Nanobody variants against a Legionella AlpA family protein

The target was the AlpA family phage regulatory protein from Legionella.

Target sequence: MTKALPIRGVIRWPGLRTLFNDDISRSTIDRWIKDKRFPAKIQLGKNSVGWDLVEVEQWFQEKARTTKGVI

Starting nanobody, numbered sequentially along the chain: EVQLVESGGGVVQPGRSLRLSCAASGFTFINYIMHWVRQAPGKGLEWIGTILFLITTDYNPSLKSLVTISRDDSTNTLYLQMNSLRAEDTAIYYCARAIFAPERGLEIAYWGKGTLVTVSS

Co-folded model of the target and the binder:
Amino acid sequence: MTKALPIRGVIRWPGLRTLFNDDISRSTIDRWIKDKRFPAKIQLGKNSVGWDLVEVEQWFQEKARTTKGVI
Amino acid sequence: EVQLVESGGGVVQPGRSLRLSCAASGFTFINYIMHWVRQAPGKGLEWIGTILFLITTDYNPSLKSLVTISRDDSTNTLYLQMNSLRAEDTAIYYCARAIFAPERGLEIAYWGKGTLVTVSS
């Protein structure tokens, strides 16, 4: 199994941070979730949360579409 | 260090197809969103398209029917297939690695050196 099985799955905080180039704080993600500007957490256990990787990619896709205005 | 090296450019006749390559090194390629961008002589940057880590692609609507972006994560290589080339497709073509800045959105942090494509008879 490669580590590249993000196609259908749940990503946890360390993996999510990597998709942001390790350049984002957990509090920023939590603020965006509270403001409904990022996919909601999925409860995986008592002290464990994650995110649906498809929803995360869709979020990045929407942001990528707006990037052409910044270039 | 992060390096992006484009290749495959050159002089090509109108109507022909061309595939560009971008060799990536210095980072875990499969974890990053990648762009193709071009700049025609005397013009600004034009976004061609984006490929995400789940191999989902998104394209500039004006180029959508003419281009295909793919990636081969086993060789850390990004590809741009261009078909039915026209003189207006003459440009320097860049691959680019995106980062996300919380306040500014998705930005390009690393650019390749570019590869020149000249479409001329």

All structures and binding effects described here were predicted by computation, and none was measured.

The first variant, P102M in the binder's CDR3, was about as likely to bind as the starting design, by the model. It exchanged a rigid proline for a longer, flexible methionine. Neither design could be placed reliably on the target, so there were no contacts to compare. The starting design remained the baseline.

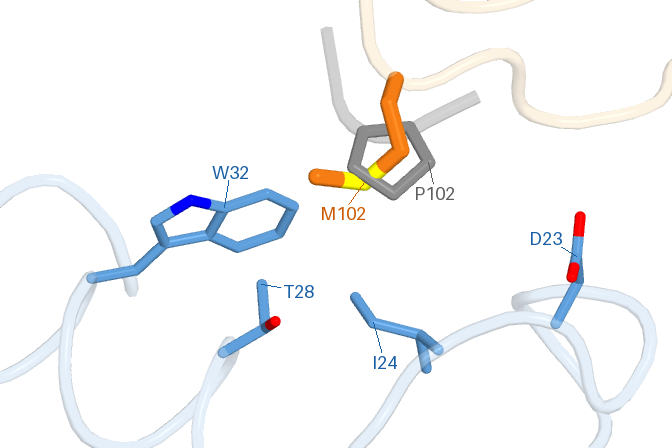
P102M near target Asp23, Ile24, Thr28 and Trp32, with the old side chain in gray, the new one in orange and the target's residues in blue. Each close-up shows one of several predicted models, with close polar atoms joined by dashes; the description keeps to bonds found in a majority of the models.

F100W, also in CDR3, outperformed the baseline in silico. With Phe100 the binder had no dependable placement, whereas Trp100 settled against target Phe20, Trp32 and Trp59. The larger indole ring probably covered this aromatic patch more fully and helped anchor the loop. This variant became the baseline.

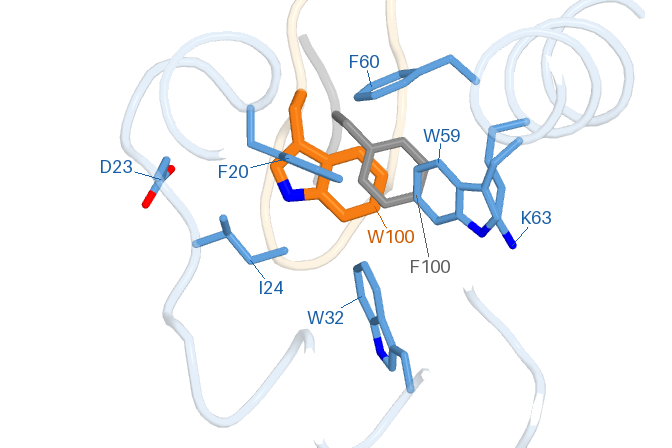
F100W among target residues including Phe20, Trp32 and Trp59.

F53L in CDR2 was far inferior by the score. Binder Phe53 had rested against Leu19, Leu53, Glu57 and Phe60 on the target's helices, and with leucine the binding mode became uncertain. Leucine is also hydrophobic, which suggested that the size and flat face of the ring mattered here. Phe53 was kept.

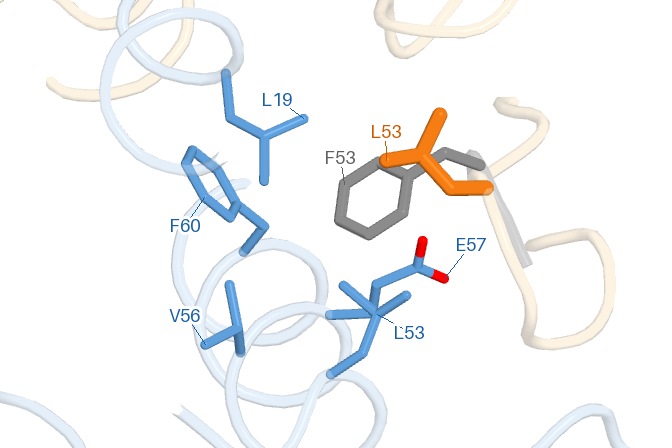
F53L with target Leu19, Leu53, Val56, Glu57 and Phe60.

The CDR2 mutation I55G made the nanobody more likely to bind, by the model. Both the isoleucine and the glycine only grazed target Glu57, so the contacts did not explain the gain. Glycine may have allowed the loop a more comfortable backbone conformation. The baseline now carried F100W + I55G.

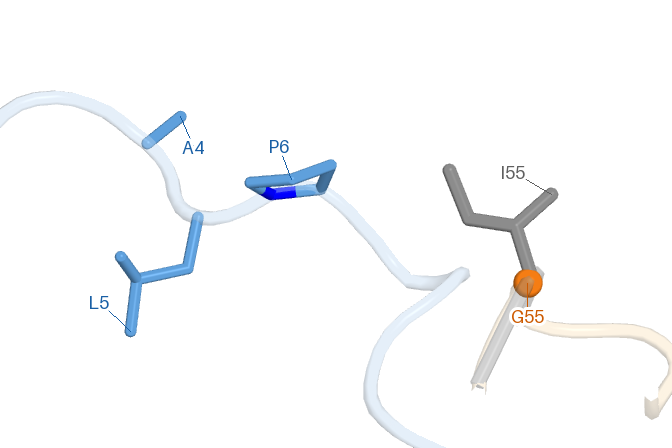
I55G shown with target Ala4, Leu5 and Pro6.

L52T, in the same loop, underperformed the baseline by a wide margin in silico. Binder Leu52 had lain along a target helix, against Glu57, Phe60 and Gln61, but the threonine variant could not be positioned with confidence. A shorter, more polar side chain probably could not supply the same nonpolar cover. The mutation was dropped.

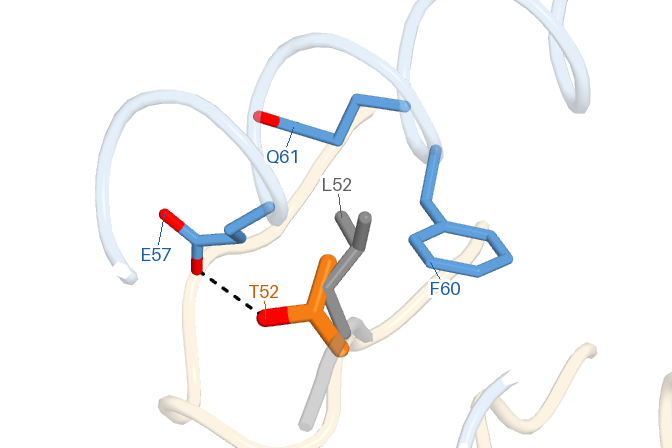
L52T beside target Glu57, Phe60 and Gln61.

With D58Q in CDR2, the design was much less likely to bind, by the model. Binder Asp58 had formed salt bridges with target Arg65 and Lys68, and no reliable complex emerged with glutamine. An amide can form hydrogen bonds but has no negative charge, so the lost ion pairing was a likely cause. The baseline was unchanged.

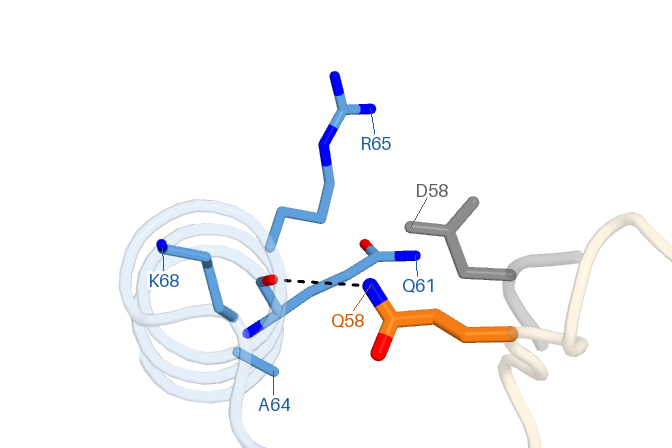
D58Q near target Gln61, Ala64, Arg65 and Lys68.

D58P was also far inferior to the baseline by the score. Proline removed the charge that had paired with target Arg65 and Lys68, and the binder's position was left unresolved. Its ring might have strained the backbone too, although glutamine had fared badly without that constraint. Asp58 stayed.

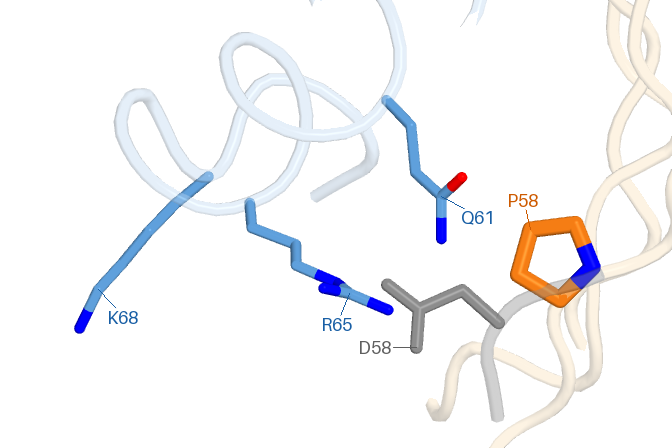
D58P with target Gln61, Arg65 and Lys68.

In CDR3, E107L underperformed in silico. Binder Glu107 had only brushed target Thr67, and leucine made no consistent contact with the target. Elsewhere, the salt bridge between binder Asp58 and target Lys68 disappeared. The effect may therefore have been indirect, through a change in how the loop or the whole nanobody sat. Glu107 was retained.

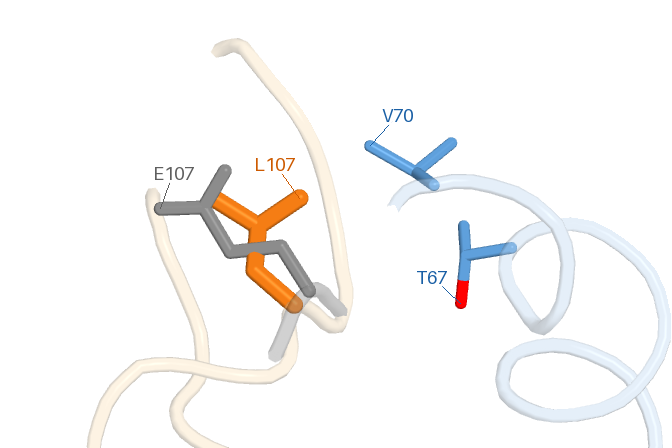
E107L near target Thr67 and Val70.

By the model, D58W left the nanobody far less likely to bind. The CDR2 aspartate that had paired with target Arg65 and Lys68 gave way to a bulky, neutral ring, and the variant had no trustworthy placement. Added surface apparently could not stand in for the charge, and the mutation was set aside.

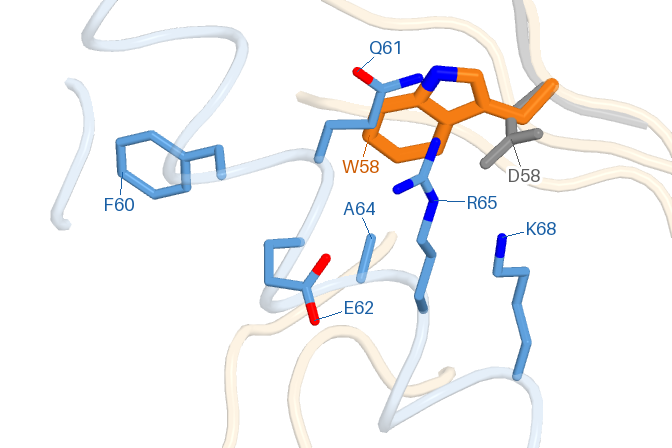
D58W laid onto the earlier design's pose, with target residues including Gln61, Ala64, Arg65 and Lys68.

P102M, now made on the F100W + I55G baseline, was superior by the score. Binder Pro102 had simply leaned on target Asp23. Met102 hydrogen-bonded to that residue through its own backbone and packed against target Ile24, Thr28 and Trp32. Binder Trp100 also gained contact with Asp23, including a hydrogen bond to its backbone.

The same mutation had made no appreciable difference in the starting design. Methionine's reach and freer backbone probably became useful only once CDR3 had a settled position on the target. The baseline became F100W + I55G + P102M.

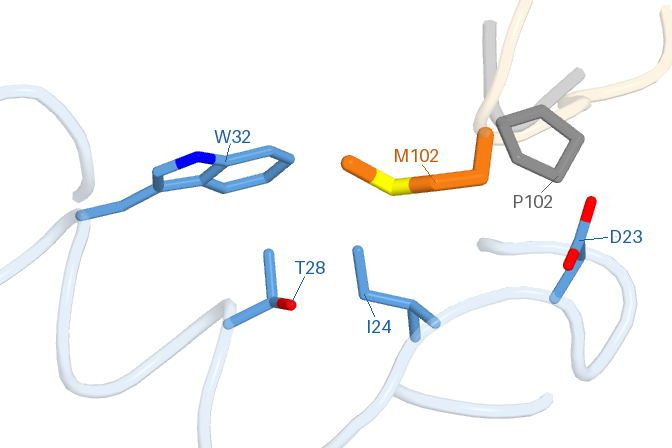
P102M with target Asp23, Ile24, Thr28 and Trp32.

The CDR1 mutation I33P heavily underperformed the new baseline in silico. Binder Ile33 had packed against target Phe60, as had binder Leu52 and Phe53, and with proline the complex was no longer well defined. Proline may have both weakened that packing and distorted the local backbone, since it lacks an amide hydrogen. Ile33 was kept.

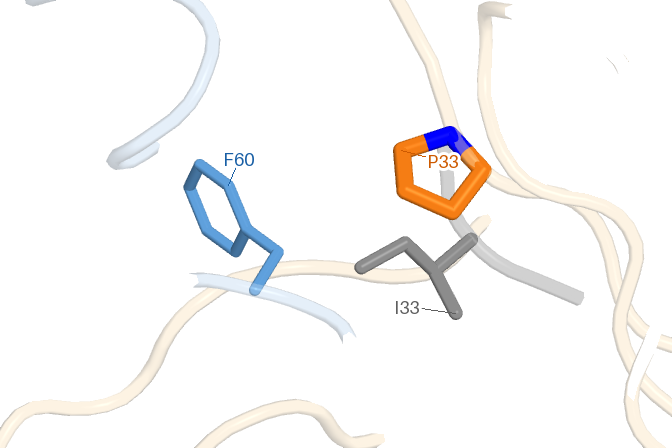
I33P beside target Phe60.

D58G in CDR2 proved greatly inferior by the score. In this baseline, binder Asp58 formed a salt bridge with target Arg65, while glycine held no lasting contact. Packing was also lost between binder Asn31 and target Leu19, and between binder Leu106 and target Lys63. Those losses in other loops suggested that the aspartate helped orient the whole nanobody. The variant was discarded.

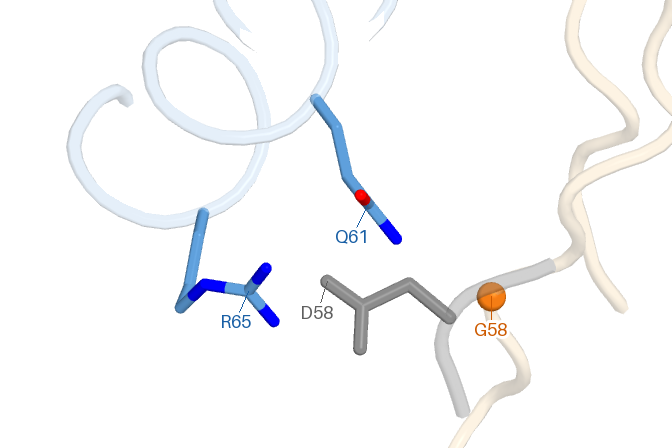
D58G near target Gln61 and Arg65.

D58W, repeated with Met102 present, was again much less likely to bind than the baseline, by the model. Tryptophan could not form the salt bridge with target Arg65, and the binder's placement became unreliable. The added CDR3 contacts apparently did not make the aspartate dispensable, and the baseline stood.

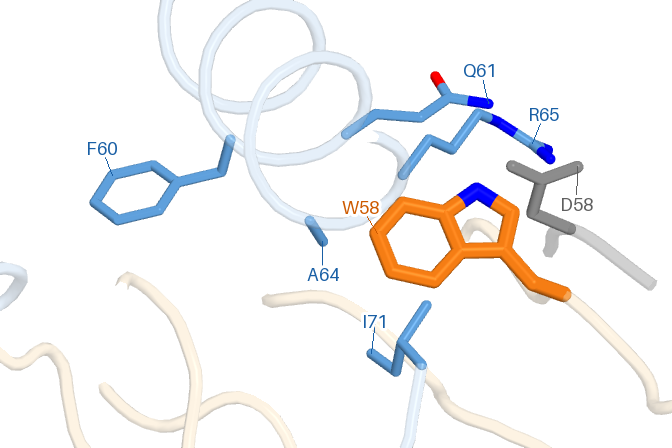
D58W with target Phe60, Gln61, Ala64, Arg65 and Ile71.

L54D in CDR2 sharply underperformed in silico. Binder Leu54 had nestled against target Leu53, Val54 and Glu57, with its backbone hydrogen-bonded to Glu57. The aspartate variant yielded no convincing arrangement of the two proteins. A negative charge was probably a poor match for a hydrophobic surface bordered by an acidic residue. Leu54 remained.

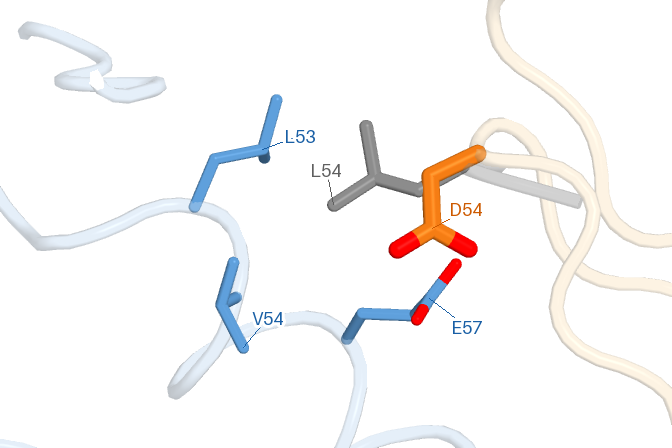
L54D laid onto the earlier design's pose, with target Leu53, Val54 and Glu57.

By the score, L52N was far inferior to the baseline. Where binder Leu52 had packed against target Glu57, Phe60 and Gln61, asparagine still touched Glu57 and hydrogen-bonded to its backbone and to Gln61, but no longer met Phe60. Binder Phe53 gained packing against target Leu53 and Val56, and the backbone of binder Gly55 gained a hydrogen bond to target Glu57.

These new contacts did not rescue the variant. Taken with L52T, the result suggested that position 52 needed nonpolar bulk against target Phe60, and that hydrogen bonds did not repay the cost of taking a polar group out of water. Leu52 was retained.

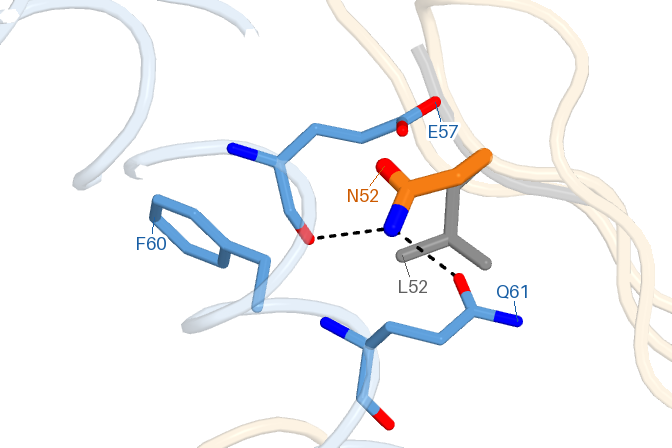
L52N beside target Glu57, Phe60 and Gln61.

I99Q in CDR3 outperformed the baseline in silico. Both side chains lay against Asn21 in a target loop, so the contacts offered no clear reason. Glutamine's amide may simply have suited this polar neighbor better than isoleucine did. The mutation was carried forward.

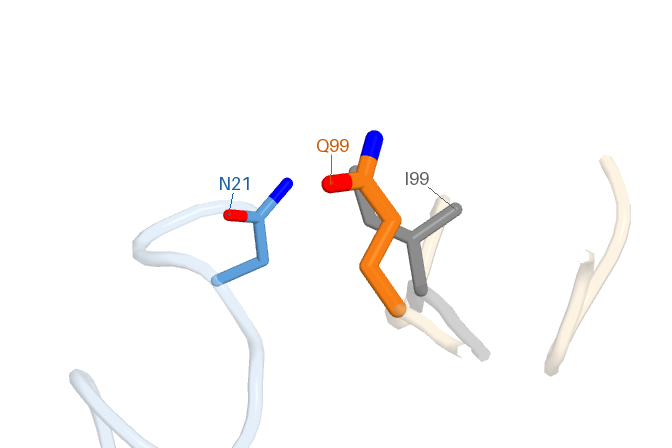
I99Q next to target Asn21.

The best design overall was F100W + I55G + P102M + I99Q. It was far more likely to bind than the starting design, by the model, and its interface was predicted with confidence.

Final sequence: EVQLVESGGGVVQPGRSLRLSCAASGFTFINYIMHWVRQAPGKGLEWIGTILFLGTTDYNPSLKSLVTISRDDSTNTLYLQMNSLRAEDTAIYYCARAQWAMERGLEIAYWGKGTLVTVSS

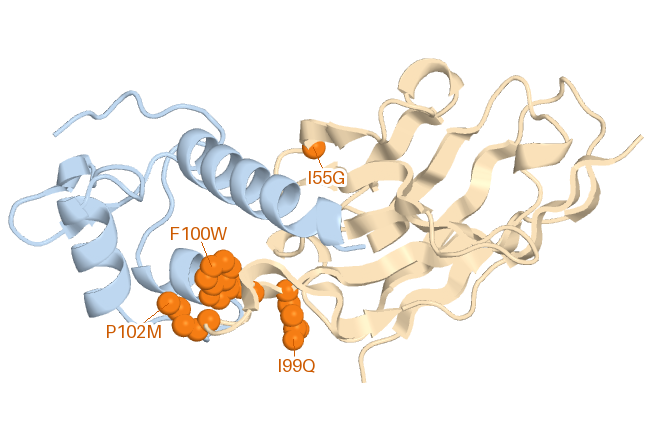
The whole final complex, with the target in pale blue, the binder in pale orange and the side chains that differ from the start as orange spheres.

Against this target, the predictions favored a binder that covered two largely hydrophobic patches and supplied a well-placed negative charge. For the patch formed by target Phe20, Trp32 and Trp59, they preferred tryptophan to phenylalanine at binder position 100. In a binder already carrying Trp100 and Gly55, they also favored a flexible methionine at 102, reaching target Thr28 and Trp32. Both Trp100 and Met102 hydrogen-bonded with target Asp23.

For the helical surface around target Phe60, the predictions favored nonpolar side chains at binder positions 33, 52 and 54, with an aromatic ring at 53. Hydrogen bonds to target Glu57 came from binder Thr56 and the backbones of Phe53 and Leu54. The charge came from binder Asp58, which paired with target Arg65 and far outperformed every replacement tried in silico. Glycine at 55, glutamine at 99 and glutamate at 107 were preferred for less evident reasons. Binder Asn31, Trp47 and Leu106 also packed against the target but were never varied.

The changes to avoid, according to the predictions, were removing the charge at binder position 58, placing polar or acidic side chains at 52 or 54, trading the ring at 53 for leucine, and introducing proline at 33.